Designing a minibinder against 7-carboxy-7-deazaguanine synthase

The target is 7-carboxy-7-deazaguanine synthase (QueE) from Hyperthermus butylicus.

Target sequence: MSRSARRKTSALNTVLRVVEVFASIQGEGPFTGTYSVFVRLAGCNLRCPFCDTRYAWSLEAGKPLGVEELVEEIARYEPSLVVITGGEPLLQRHPLNSLVEGLESLGLRVQLETNGILPAPARDEQLWRVYHVVSPKDVPVRVPGAKLHPSWVDYARATGRAWFKFLVANEQHVREVAEYVAKLGIPRSRVYIMPLTPEKLDMKELLELHSRIASLAVKWRLNFSPRLHLLVQLP

The starting binder, a helical protein of 108 residues: GSLEELFEEFLEITYEMLEHIYKAMEAAKRGDEETAKKHIEEALKLSEKLLEIARKAGSPELEKLARHLHETIKEMKEAFEKGDFERAIELMWEILETVFEIIDIIES

The site combines helices and loops. On the target, L59, L91, I117, L118 and P119 offer nonpolar surface, while N45, R47, E60 and H94 offer polar or charged partners. The binder faces it with helices 1 and 4.

Every structure and outcome here comes from computational prediction, and none is measured. Each step mutates the incumbent, the best design so far, and is compared with it. Residues belong to the binder unless marked as the target's.

Problem 1. What does E19→Y + L96→I, one mutation on each interface helix, do to the starting design?

Solution. The pair is predicted to be very harmful, so the starting design stays. Originally E19 rests against target P119 and L96 against target L91. The mutant cannot be placed reliably on the target, leaving no contacts to explain the loss or divide the blame.

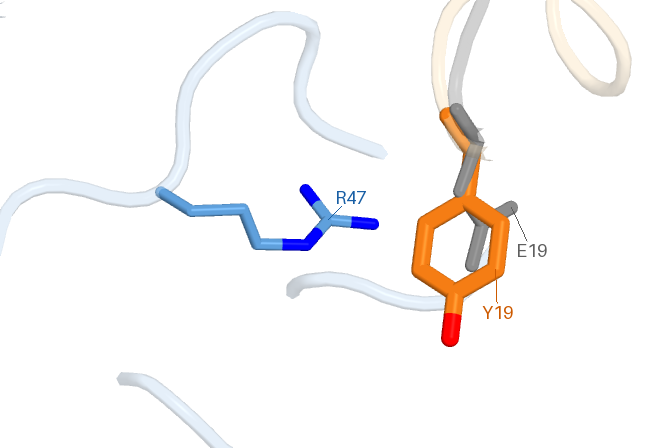
E19→Y near target R47, with the old binder overlaid on the new pose, the old side chain gray, the new one orange and the target residue blue. Each close-up shows one of several predicted models, with close polar atoms joined by dashes; the text counts only contacts that most of the models share.

Problem 2. How does L11→F + L96→I fare?

Solution. It is predicted to be harmless but is not kept. Neither side chain at position 11, on helix 1, holds a steady target contact. I96, branched closer to the backbone than leucine, only grazes target L91, and Y22 stops packing there too. Looser packing on that leucine appears tolerable.

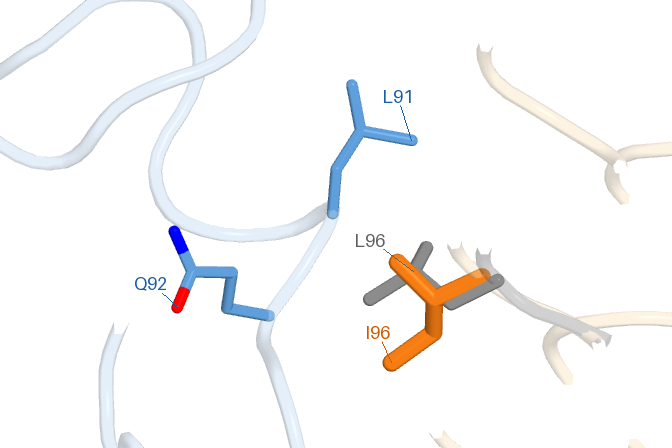
L96→I beside target L91 and Q92.

Problem 3. What follows from L96→I + E107→Y, both on helix 4?

Solution. This step is predicted to be helpful, and both mutations enter the incumbent. E107 only brushes the target loops, whereas Y107 lies against target R47 and hydrogen bonds to the backbone of target P144. Tyrosine suits such a spot, offering arginine a flat ring and the backbone a hydroxyl. Since I96 makes only light contact with target L59 and L91, Y107 is the likelier contributor, though it is not tested alone.

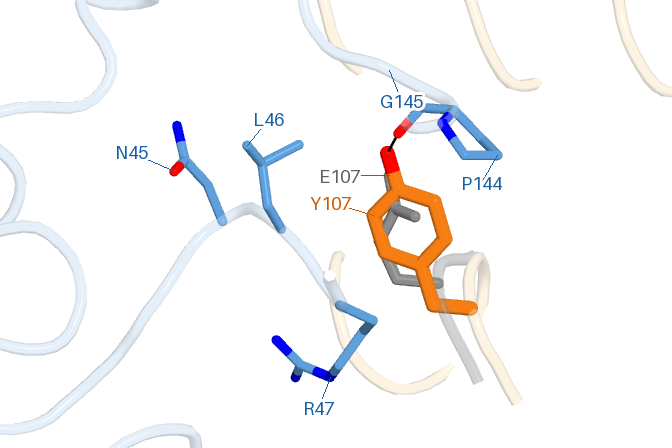
E107→Y among target N45, L46, R47, P144 and G145.

Problem 4. What is the effect of F100→W + Y107→E on helix 4?

Solution. The effect is predicted to be very harmful, and the incumbent stands. F100 had packed against target G43, C44, L59 and L91, and Y107 against target R47; now no dependable pose emerges. Tryptophan may be too bulky, the tyrosine may be missed, or both.

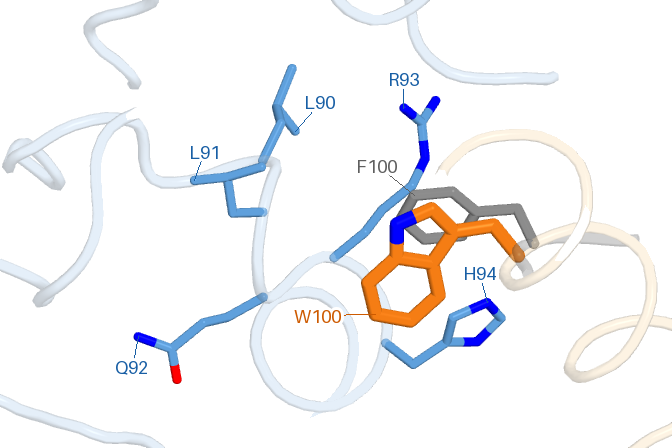
F100→W with target L90 through H94, the old binder overlaid on the new pose.

Problem 5. How does L11→R + K23→R + E26→Q + E97→Q compare?

Solution. Together they are predicted to be harmful and are dropped. On helix 1, R11 gains packing on target G145, R23 skims target A122, and position 26 trades its hydrogen bond to target H94 for bonds to target D124. On helix 4, position 97 exchanges a salt bridge with target R17 for a hydrogen bond to target E60. Y22 and M25 also stop packing on target H94, so withdrawal from that histidine may explain the loss.

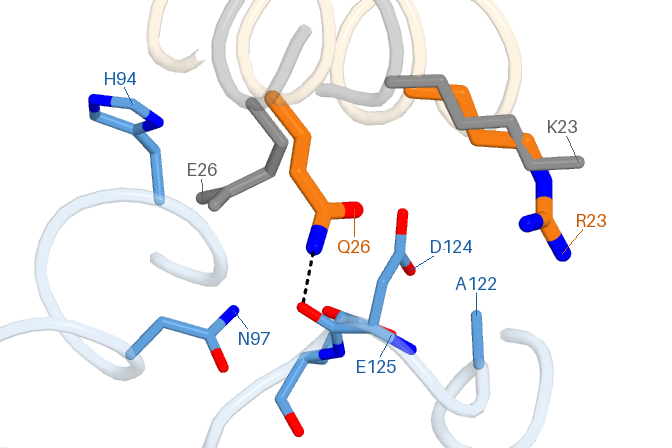
E26→Q + K23→R near target H94, A122 and D124.

Problem 6. What happens with D104→W + Y107→E, near the end of helix 4?

Solution. Predicted to be very harmful, the pair is rejected. It removes both the D104 salt bridge and the Y107 packing at target R47, and no reliable placement remains. That arginine is plausibly an anchor, although the two mutations' effects cannot be separated.

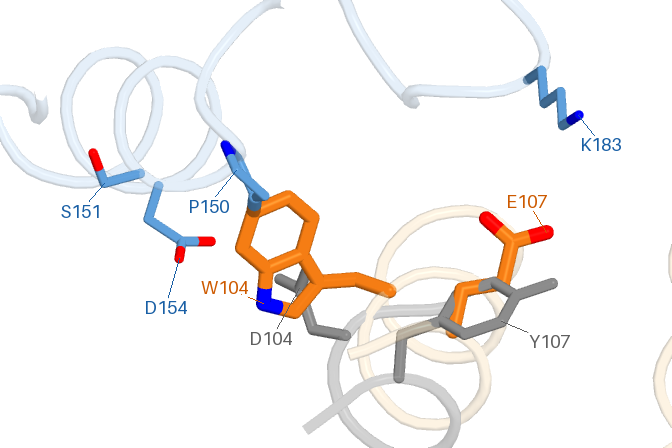
D104→W + Y107→E with target P150, S151, D154 and K183, the old binder overlaid on the new pose.

Problem 7. Where does I89→T + E97→Q, on helix 4, leave the design?

Solution. The change is predicted to be harmless, and the incumbent remains. T89 gives up faint contacts with target S10 and T14. Q97 again bonds to target E60, replacing the salt bridge to target R17 and packing on target L59. That bridge seems dispensable, though a new one between E12 and target K147 may compensate.

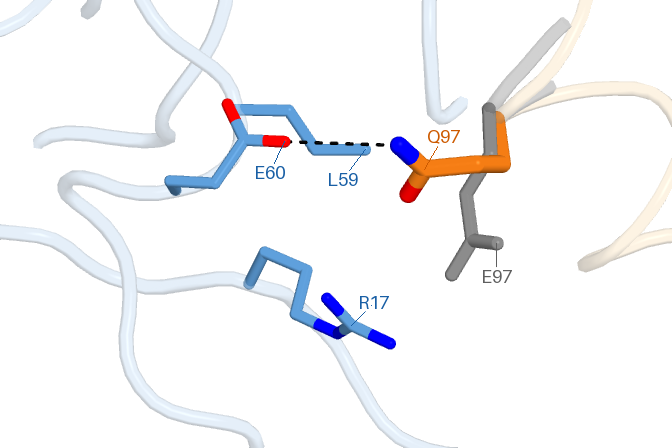
E97→Q with target R17, L59 and E60.

Problem 8. What comes of L11→R + I89→T + E97→Q + F100→L?

Solution. The combination is predicted to be slightly helpful, and all four are carried forward. R11 reaches target G145, T89 hydrogen bonds to target N13, and Q97 only grazes target L59. The smaller L100 keeps phenylalanine's contacts with target G43, C44 and L59 but not L91. Elsewhere, Y15 gains a hydrogen bond to the backbone of target N45, and K29 one to target S98. The added polar contacts may contribute, but no single mutation can take the credit.

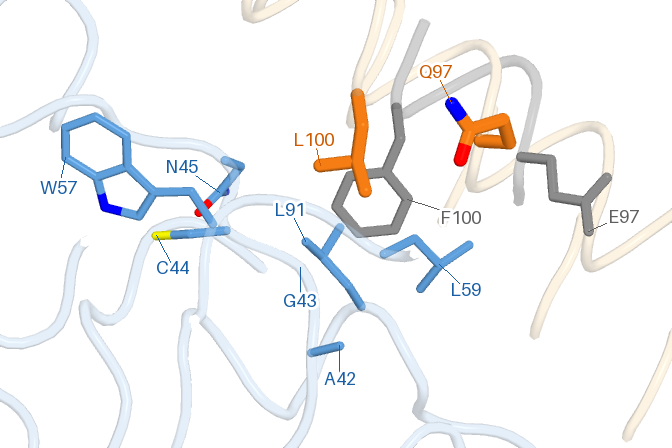
F100→L + E97→Q near target G43, C44, L59 and L91.

Problem 9. How does the design respond to K23→R + Q97→E?

Solution. These mutations are predicted to be harmless, and neither is adopted. Position 23 has no steady target contact either way. E97 sits more closely against target L59 while I96 loses its packing there, so small shifts may cancel.

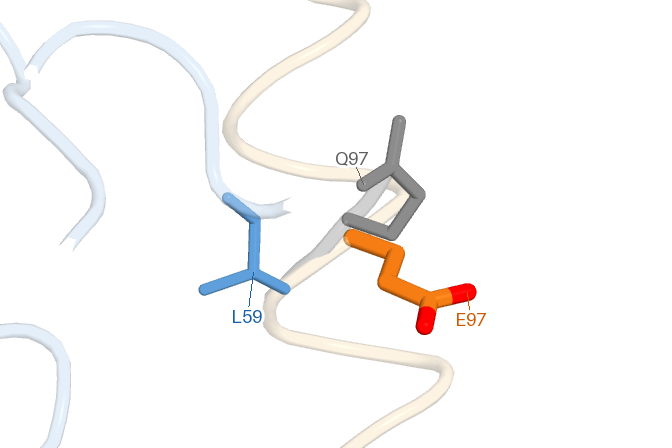
Q97→E beside target L59.

Problem 10. What does E26→L + T89→I do?

Solution. It too is predicted to be harmless, leaving the incumbent in place. Nonpolar side chains cannot keep the hydrogen bonds from E26 to target H94 and from T89 to target N13, and both replacements make only glancing contact. Meanwhile Y22 leaves target L91 to pack on target H94 and bond to target N97 and E125, perhaps offsetting the losses.

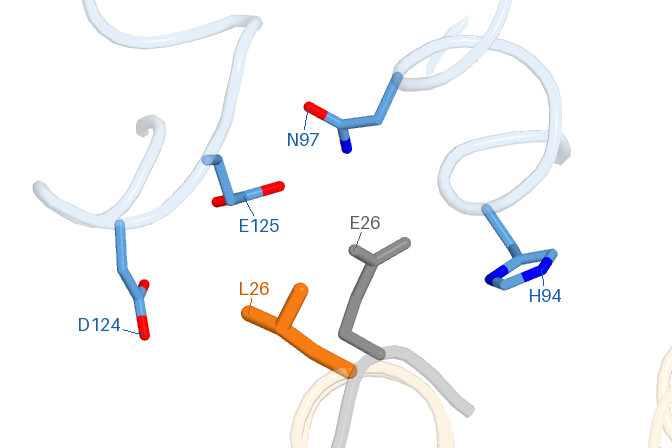
E26→L with target H94, N97, D124 and E125.

Problem 11. What is the result of L100→F + I103→L on helix 4?

Solution. The swaps are predicted to be very harmful and are discarded. F100 regains target L91, but L103 packs only on target N45, where I103 also met target R47. R11 loses target G145, and Y15 its bond to target N45. Because earlier incumbents carried F100, suspicion falls on the altered branching at 103, though phenylalanine may also fit this background less well.

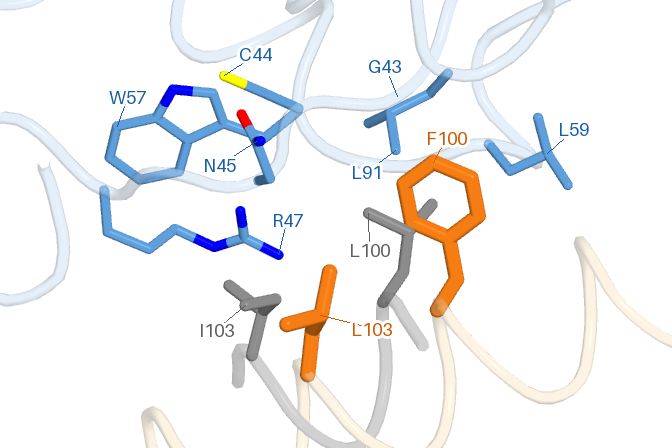
L100→F + I103→L near target N45, R47, L59 and L91.

Problem 12. How does E19→Y fare alone?

Solution. It is predicted to be slightly helpful and joins the incumbent. Y19 keeps the contact with target P119 and adds target R93, probably because its ring offers more packing surface. Y22 shifts from target L91 to target H94, N97 and E125, and R30 loses its salt bridge to target D124. The same mutation was part of the large loss in step 1, and I96 is present both times, so its effect apparently depends on the rest of the binder.

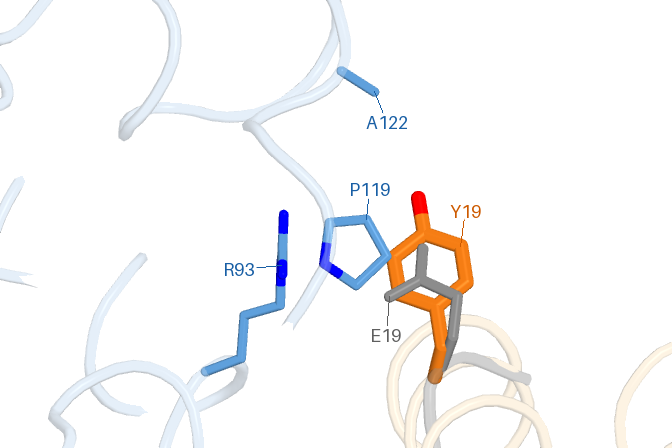
E19→Y beside target R93, P119 and A122.

Problem 13. What about Q97→V on helix 4?

Solution. Valine is predicted to be harmful, so Q97 stays. In this incumbent glutamine hydrogen bonds to target E60, whereas valine merely brushes target L59. Y22 also swings back to target L91. Since glutamate and glutamine are both tolerated, the position seems to prefer a long polar side chain; valine is also less suited to a helix.

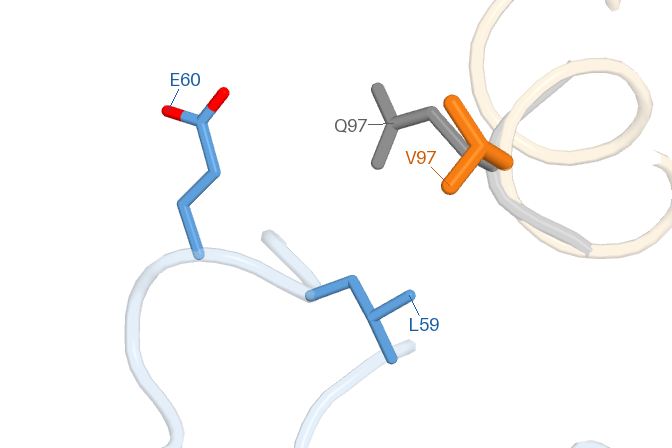
Q97→V with target L59 and E60.

Problem 14. What does Y22→Q + F85→T + W93→D, spanning both interface helices, produce?

Solution. The set is predicted to be very harmful and is not kept. Y22 had engaged target R93, H94, N97 and E125, W93 had covered target R17, L59, Q92 and P95, and F85 had grazed target H94. The binder now adopts a different pose, with Q22 bonding to target K183, D93 forming a salt bridge with target R175, and T85 making no steady contact. Losing broad aromatic surfaces probably undermines the original fit, but their separate shares are unknown.

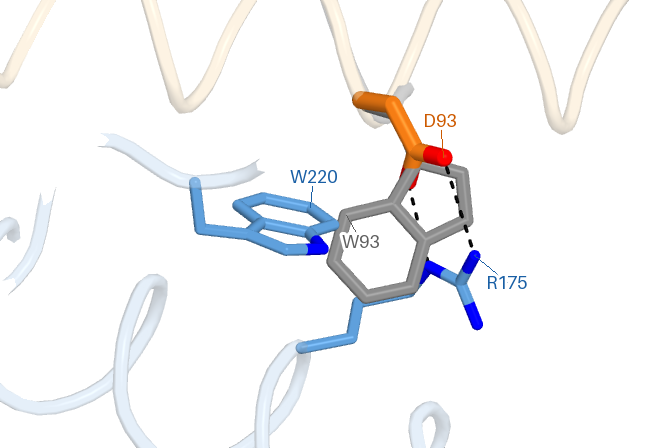
W93→D with target R175 and W220, the old binder overlaid on the new pose.

The best design overall is the incumbent from step 12, carrying L11→R + E19→Y + I89→T + L96→I + E97→Q + F100→L + E107→Y. Together these are predicted to be very helpful relative to the start, and the interface is modelled with confidence.

Final sequence: GSLEELFEEFREITYEMLYHIYKAMEAAKRGDEETAKKHIEEALKLSEKLLEIARKAGSPELEKLARHLHETIKEMKEAFEKGDFERATELMWEIIQTVLEIIDIIYS

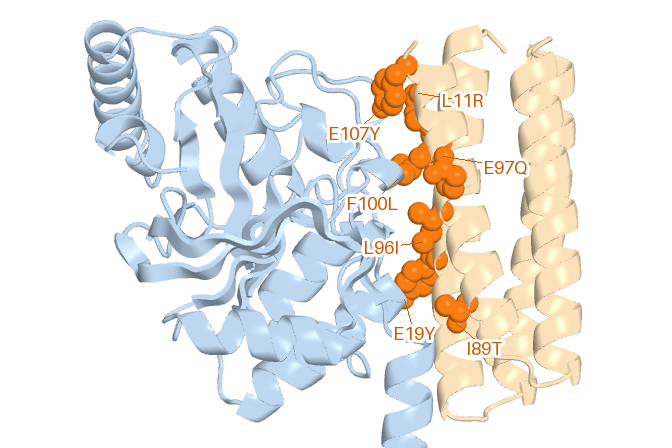
The final complex, with the target pale blue, the binder pale orange and side chains that differ from the start as orange spheres.

On helix 1, the predictions favor a run of tyrosines: Y15 on target N45, I117 and L118, Y19 on target R93 and P119, and Y22 beside target H94, which M25, E26 and K29 also contact. On helix 4 they favor a large aromatic at 93, aliphatic side chains at 96 and 100 against target L59, and a long polar residue at 97. Around target R47 they favor isoleucine at 103, an acid at 104 and tyrosine at 107.

Positions 23 and 89 appear permissive, and 26 tolerates leucine. The predictions disfavor valine at 97, along with combinations that strip contacts from target R47, pull helix 1 off target H94, or remove the aromatics at 22 and 93.